A minibinder against the protein component of an archaeal ribonuclease P

The residue that gives this site its character is K60, a lysine on a target helix that also presents K61 and K63, with L64 and L65 just beyond. Any binder settling here has to deal with positive charge and grease side by side. The target is ribonuclease P protein component 4 from Thermoplasmata, part of the enzyme that trims the leader from precursor tRNA. Around that helix lie a second helix carrying E29, L33 and R34, strands with I82, L89 and I102, and loops holding D35, P76 and K105.

Target sequence: MPRKVRRREKALYKAIAKQRISELFELAEREALRDRMDRADRYVEIARKIGMKYRVRIPKKYKLLFCKNCYRFLLPGVNARIRTGRGRLIIYCSRCGSYRRIPLKEKSSATLK

The starting design is a 64-residue minibinder with an acidic front loop and two helices. Its E10 formed a salt bridge with K60, W18 sat among L65, P76, I82 and I91, and K24 paired with E29.

Starting binder sequence: DDDDELDPKEVVIVRIIWAILPLKYPIYKLKRSSKKDRRSKRIIVVLERILEILEELKEEVEKQ

Structure prediction before any mutation:
Amino acid sequence: MPRKVRRREKALYKAIAKQRISELFELAEREALRDRMDRADRYVEIARKIGMKYRVRIPKKYKLLFCKNCYRFLLPGVNARIRTGRGRLIIYCSRCGSYRRIPLKEKSSATLK
Amino acid sequence: DDDDELDPKEVVIVRIIWAILPLKYPIYKLKRSSKKDRRSKRIIVVLERILEILEELKEEVEKQ
Repeated sequence: MPRKVRRREKALYKAIAKQRISELFELAEREALRDRMDRADRYVEIARKIGMKYRVRIPKKYKLLFCKNCYRFLLPGVNARIRTGRGRLIIYCSRCGSYRRIPLKEKSSATLK
Repeated sequence: DDDDELDPKEVVIVRIIWAILPLKYPIYKLKRSSKKDRRSKRIIVVLERILEILEELKEEVEKQ
């Protein structure tokens, strides 16, 4: 019987989910380094499903380690490249050929004239 | 997705991560392809030292 989750128990489930997501990305990296990219992709898929189920955001550092177009794991230097240009971080995924352009936040004009 | 901006601290952290991972891959390959060759072992030791320094740098940036 599923338990009706109270606010405190909901926070606990989210914390467990967040920890599990981190573990899954660490496993994905390990498998990718061993040339088991299919397993790495499976771990990303599971992590994304956990984040959706418990409404937990995947930390930005892990968000950039999978493609937003094909959702496969990105192993920098092997199947993904990064560069900067025109105030953006540009990630190329060679697994599907897509580019992702991420704006770089700057301080407001009050910080720099 | 493309709406998520990166602040300067996040950019540095991402760049460190994207430097670390390409180094780990050759270490793995060297360990698999060599049979305890002394030269390969020295290269692995140096590369692992570089990774250790980069991990320390990442931790320092995360603390700011």

Structures and outcomes alike were computed here, not measured. Each variant below was compared with the incumbent, the best design up to that point.

The first variant was D2E/W18F/P22V/Y25F. What happened to predicted binding with these mutations was that it went down, so the start remained the incumbent. On helix 1, F18 reached L64 but lost A80, R81 and I91, while V22 still touched P76. F25 kept L33, L75 and V78 but gave up the hydrogen bond Y25 had made to the target's D35. In the front loop, residue 2 made only slight contact either way. Losing a polar partner for D35 may have contributed.

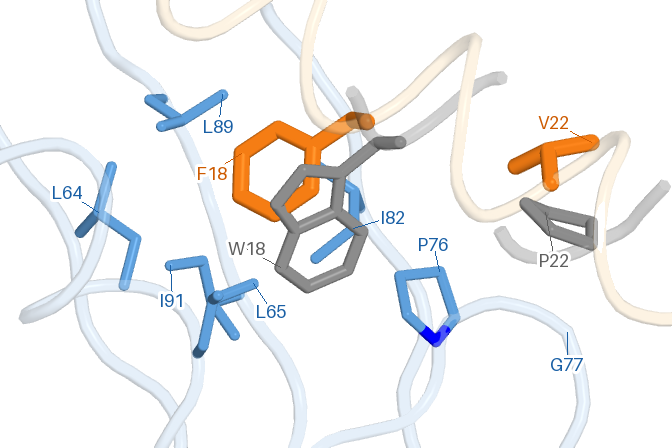
Binder mutations W18F and P22V near target residues L64, L65, P76, G77, I82, L89 and I91, with the old side chains gray, the new ones orange and the target's blue. In every panel, a dashed line is a polar contact in that particular model; the text follows the consensus of the predictions, so the two can differ.

Next came E10D/K24R, both on helix 1. Given this pair, the model expected binding that was diminished, and the incumbent stood. E10 had been salt-bridged to the target's K60, and K24 to E29 while lying against L33. The variant's placement was too uncertain for its new contacts to be read. Both mutations keep their charge, so charge alone cannot be the explanation; aspartate's shorter side chain may have reached K60 less well.

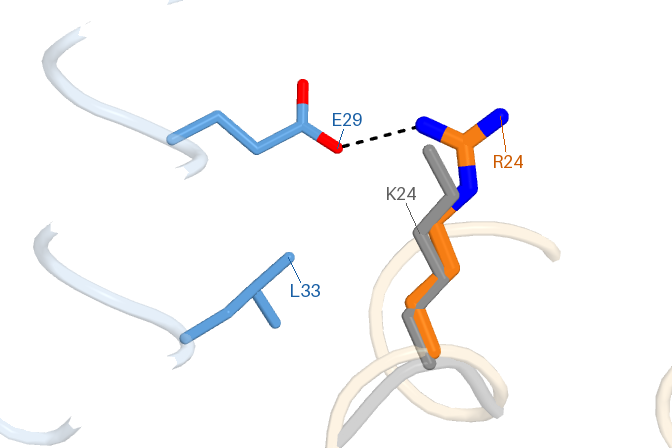
Binder mutation K24R beside target residues E29 and L33.

The next variant was D1Q/E5I/K24D/Y28F. Grafting these mutations onto the incumbent was predicted to loosen its grip on the target severely, and none was kept. E5, in the loop, had bonded through its backbone to K60 and rested against P103 and K105; Y28 had covered L33 and R34; D1 had only grazed K68 and R100. No new contacts could be read with confidence. K24D places a negative charge where K24 had paired with the target's E29, so repulsion is a plausible part of the loss.

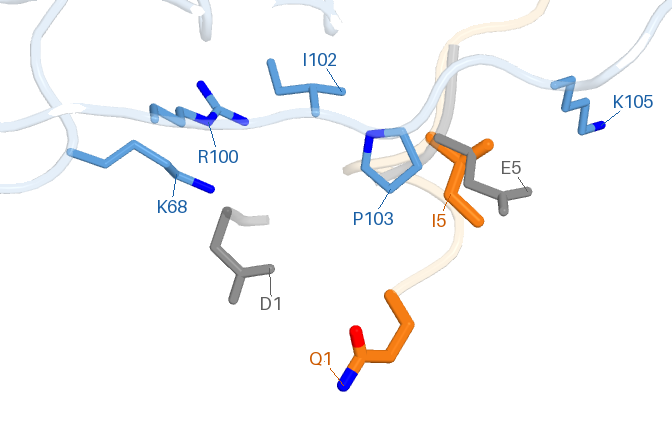
Binder mutations E5I and D1Q near target residues K68, R100, I102, P103 and K105.

D4N/P8R/W18I/V45A followed. What happened to predicted binding with this set was that it went down, leaving the incumbent in place. I18 kept only I82 from the tryptophan's broad set of neighbors. R8 made slight contact with K107, N4 stayed near I102 and P103, and position 45 faced away from the target. D2 gained a salt bridge with R57, but R15 lost its hydrogen bond to T84. The smaller, non-aromatic side chain at 18 probably covered too little of the greasy patch.

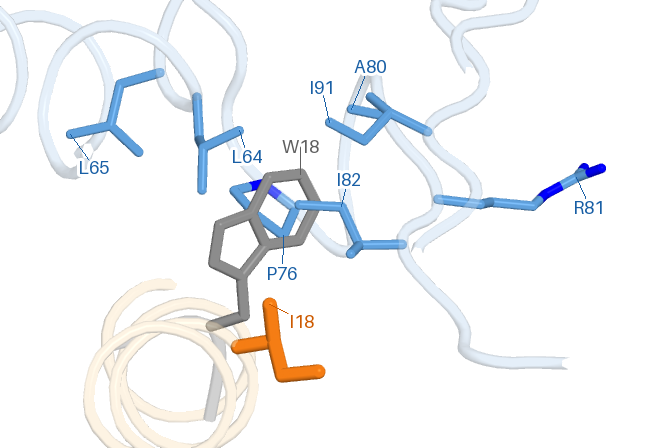
Binder mutation W18I near target residues L64, L65, P76, A80, R81, I82 and I91.

Then came V11M/W18Y/P22A, all on helix 1. Given these three, the model expected binding that was improved, and all became part of the incumbent. M11 now lay against L89 and L104, where V11 had only brushed L104. Y18 covered less than the tryptophan, keeping P76 and I82 and adding L64, but its side chain also hydrogen-bonded to the backbone of L64. A22 made only light contact with P76. Tyrosine's mix of ring and polar group seems to suit this spot, though the three mutations were not separated.

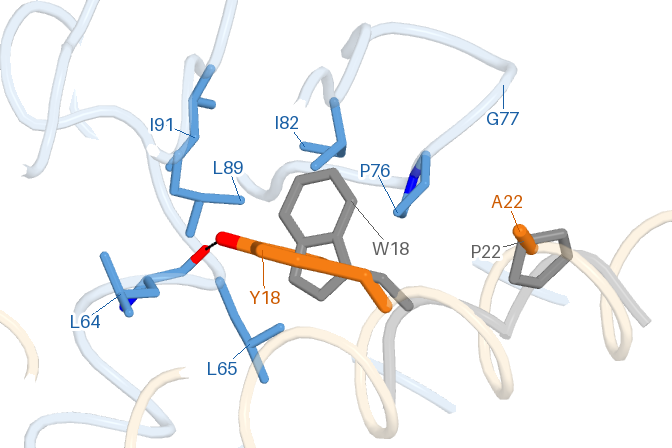
Binder mutations W18Y and P22A near target residues L64, L65, P76, G77, I82, L89 and I91.

D1E/P8A/L21Y was tried on that new incumbent. Grafting it on was predicted to loosen the grip on the target severely, so it was dropped. Y21 actually gained local contacts, adding a hydrogen bond to E29 and touching L65 and L75. Elsewhere, A8 lost L104, R15 lost T84 and Y18 lost L64; E1 merely neared R57. The larger side chain at 21 may have cost more around it than it earned.

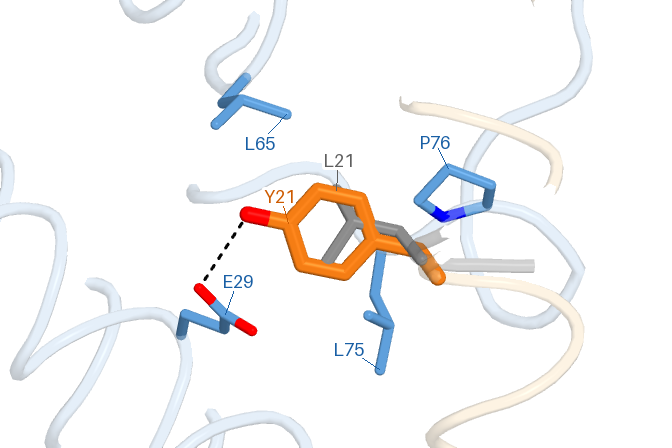
Binder mutation L21Y near target residues E29, L65, L75 and P76.

The next variant was D4N/E5Y/R15L/K35P. What happened to predicted binding with these mutations was that it went up, and all four were carried forward. Y5 kept its backbone hydrogen bond to K60 and rested against both P103 and K105. L15 still covered T84. N4 gave up the salt bridge D4 had made with K68, but D3 picked one up. P35, between the helices, touched nothing on the target. Removing the positive charge of R15 from a lysine-rich surface may have helped.

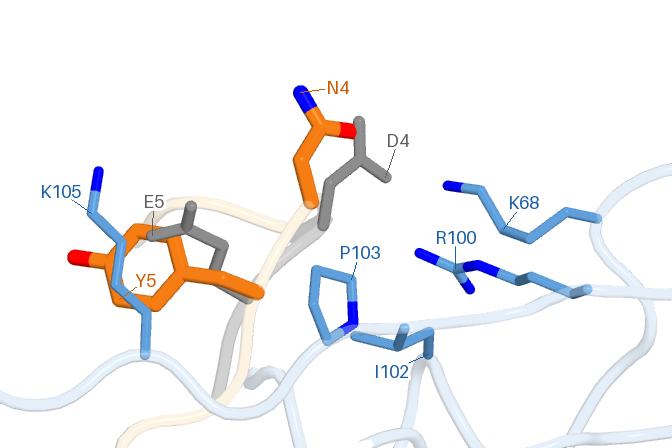
Binder mutations E5Y and D4N near target residues K68, R100, I102, P103 and K105.

D1Q/N4F/Y28Q came next. Given these changes, the model expected binding that was essentially unaltered, and the incumbent was retained. F4 spread over K60, K63, L64, R100 and I102, far more than N4 had touched. Yet D3 lost its salt bridges with K63 and K68, D2 lost its backbone hydrogen bond to K60, and Q28 gave up most of Y28's cover of L33 and R34. Q1 left R57. Gains in greasy contact and losses in charge pairing may have roughly cancelled.

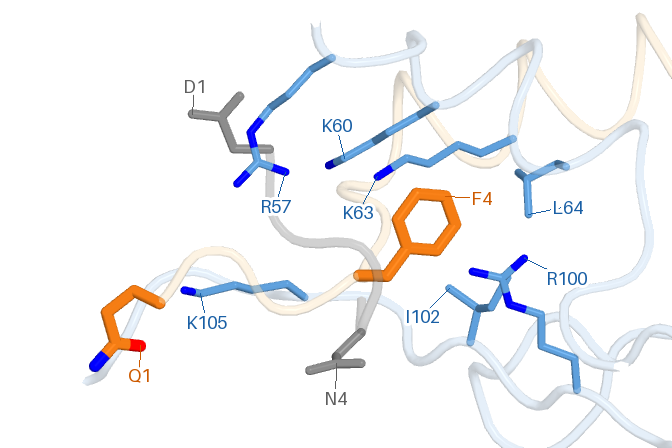
Binder mutations N4F and D1Q near target residues R57, K60, K63, L64, R100, I102 and K105.

D3A/L15E/L21P/K24R was the following variant. Grafting it onto the incumbent was predicted to loosen the grip on the target severely, and it was discarded. D3 had held K63 and K68 with its charge, L15 had covered T84, L21 had rested on E29, L75 and P76, and K24 had paired with E29. The new pose was too uncertain to interpret. A proline in the middle of helix 1 probably disturbed the helix, but the other mutations may share the blame.

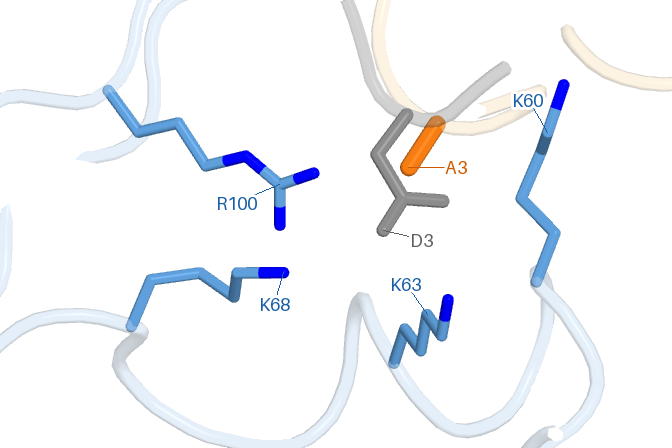
Binder mutation D3A near target residues K60, K63, K68 and R100.

Next was N4D/L6R/E10Q/L21F. What happened to predicted binding with this set was that it fell sharply, and the incumbent stayed. L6 had nestled by K60, L89 and I102 while its backbone paired with P103 and K105. E10 had held K60, L21 had rested on E29, L75 and P76, and N4 had lightly met I102 and P103. Again, no trustworthy new contacts emerged. L6R and E10Q both make the binder less negative near K60, an unfavorable shift beside a lysine.

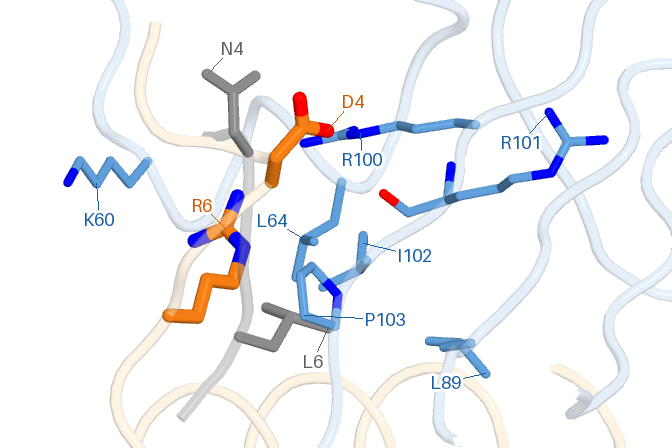
Binder mutations L6R and N4D near target residues K60, L64, L89, R100, R101, I102 and P103.

E10I/V14T/Y18W/E62P followed. Given these four, the model expected binding that was much diminished, so none was adopted. W18 kept the hydrogen bond to the backbone of L64 and gained L74, A80 and I91, though it lost L89. T14 still met L64, and P62 lost a light touch on K61. I10 lay against K60 but had no charge to pair with it, and the D3 salt bridges to K63 and K68 vanished too. Lost charge pairing is the likeliest reason.

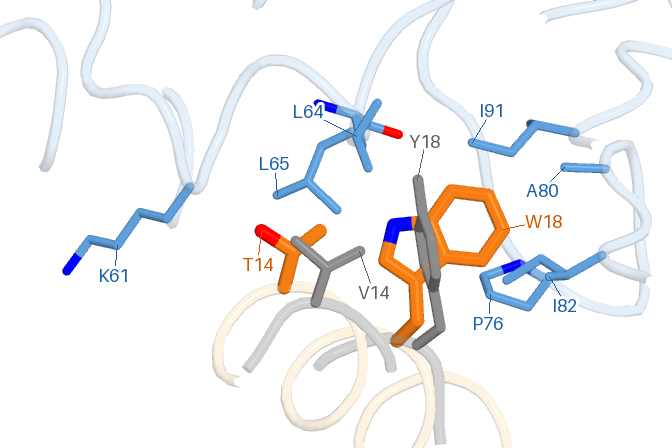
Binder mutations Y18W and V14T near target residues K61, L64, L65, P76, A80, I82 and I91.

D2N/D7S/K41Q/L51I came next. Grafting these onto the incumbent was predicted to improve its grip on the target, and all were carried forward. N2 kept the backbone hydrogen bond to K60, and S7 stayed lightly beside L104 and K105. Positions 41 and 51, on helix 2, had no target contact before or after. L21 gained L33, while P8 lost L104. These small shifts don't explain the gain.

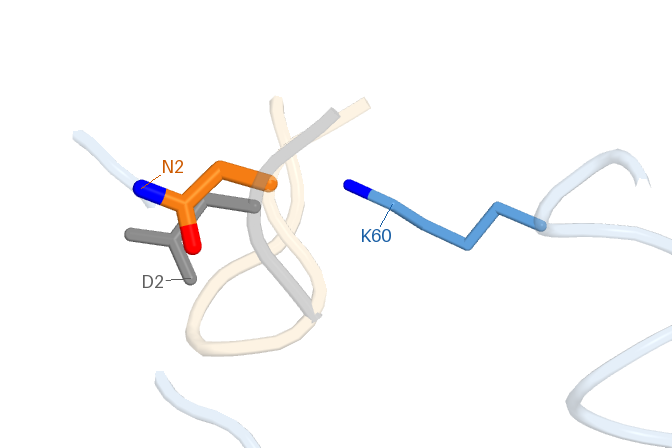
Binder mutation D2N beside target residue K60.

The next variant was N2D/Y5E/Y18I/R32K. What happened to predicted binding with these mutations was that it went down, and the incumbent held. I18 kept P76 and I82 but lost L64, L65, L89 and the hydrogen bond. D2 exchanged its backbone bond to K60 for a salt bridge with R57; E5 kept its own backbone bond but lost P103. K32 came near D35. The loss of both ring and polar group at 18 is a reasonable suspect.

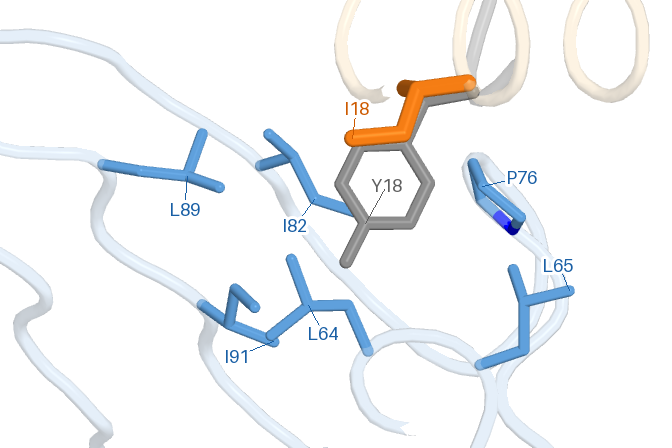
Binder mutation Y18I near target residues L64, L65, P76, I82, L89 and I91.

L6R/S7E/Y28E/E62A was then tested. Given this set, the model expected binding that was much diminished, and the incumbent was unchanged. R6 lost every steady contact L6 had made, including the backbone pairing with P103 and K105. E7 kept only a light touch on L104, and A62 no longer met K61. E28 did gain a salt bridge with R34, but the backbone hydrogen bonds from N2, D3 and Y5 disappeared. An arginine's charge is a poor match for a greasy pocket beside K60.

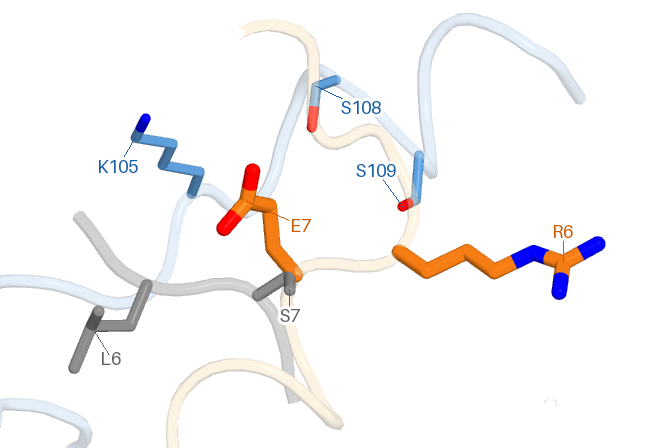
Binder mutations L6R and S7E, with the old binder laid onto the new pose, near target residues K105, S108 and S109.

D1T/N2F/K24L/Y25L followed. Grafting it onto the incumbent was predicted to loosen the grip on the target severely, and it was set aside. K24 had paired with E29, and Y25 had hydrogen-bonded to D35 amid L33, L75 and V78. N2 had bonded to K60 through its backbone, and D1 had skimmed R57. The new arrangement could not be read reliably. Leucines at 24 and 25 can offer neither charge nor hydrogen bond to the target's two acids, which may account for part of the drop.

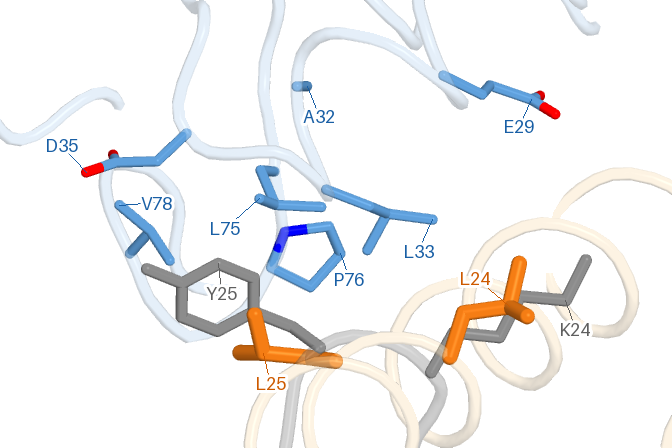
Binder mutations Y25L and K24L near target residues E29, A32, L33, D35, L75, P76 and V78.

L47N/E52A altered helix 2 alone. What happened to predicted binding with this pair was that it went up, and both mutations joined the incumbent. Neither position touched the target before or after. The one gain was at a distance, a salt bridge from the binder's R32 to D35. How the mutations might have brought that about is not evident from the contacts.

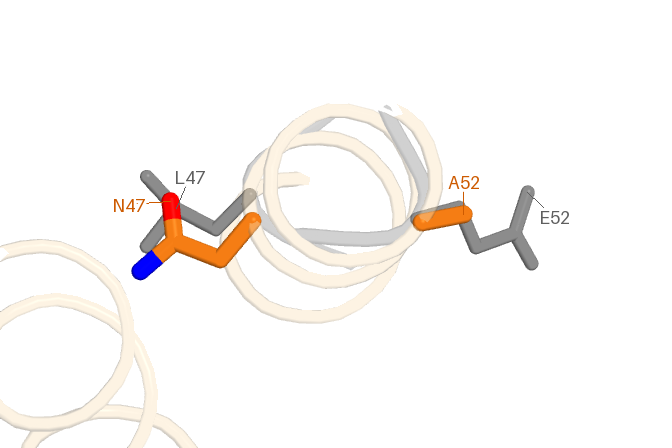
Binder mutations L47N and E52A, with no target residue close enough to be drawn.

L6Y/S7D/E10Q/L15H was tried on this incumbent. Given these four, the model expected binding that was much diminished, and they were rejected. Y6 gained a side-chain hydrogen bond to the backbone of K60 but lost L89 and the backbone pairing with K105. Q10 only skimmed K60, D7 lost K105, and H15 hydrogen-bonded to T84. Y18 also lost L65 and L89. The missing charge at 10 probably hurt, though L6Y may have too.

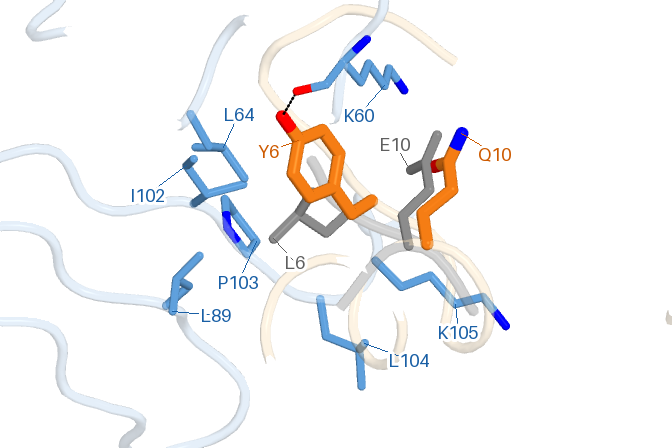
Binder mutations L6Y and E10Q near target residues K60, L64, L89, I102, P103, L104 and K105.

That left the L47N/E52A variant as the best overall, predicted to bind far better than the start. It also carries D2N, D4N, E5Y, D7S, V11M, R15L, W18Y, P22A, K35P, K41Q and L51I.

Final binder sequence: DNDNYLSPKEMVIVLIIYAILALKYPIYKLKRSSPKDRRSQRIIVVNERIIAILEELKEEVEKQ

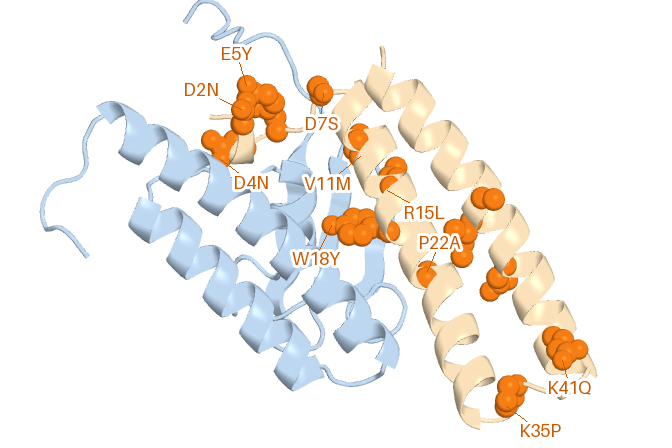
The whole final complex, with the target in pale blue, the binder in pale orange and the side chains that differ from the start as orange spheres.

What does this target want from a binder? The predictions favor acids facing its lysines: E10 for K60, and D3 for K63. Replacing E10 with aspartate, glutamine or isoleucine always accompanied a loss, as did the one change at D3. They favor a lysine at 24 to meet E29, since arginine, aspartate and leucine all came with losses, and a tyrosine at 25 to reach D35.

For the greasy surface, they favor leucine at 6 and 21, and tyrosine at 18, where a ring can cover P76 and I82 while its polar group meets the backbone of L64. Leucine at 15 also looks better than glutamate or histidine. At 5, tyrosine appeared in a gain and its reversal to glutamate in a loss. Position 28 is less clear: glutamine there came with no overall change, but phenylalanine and glutamate with large losses.

The things to avoid are arginine at 6, loss of negative charge at 10, and proline within helix 1. Helix 2 positions away from the target can still matter, for reasons the contacts don't show. Nearly all these mutations were tested in groups, so each lesson is a lead to test singly, not a settled rule.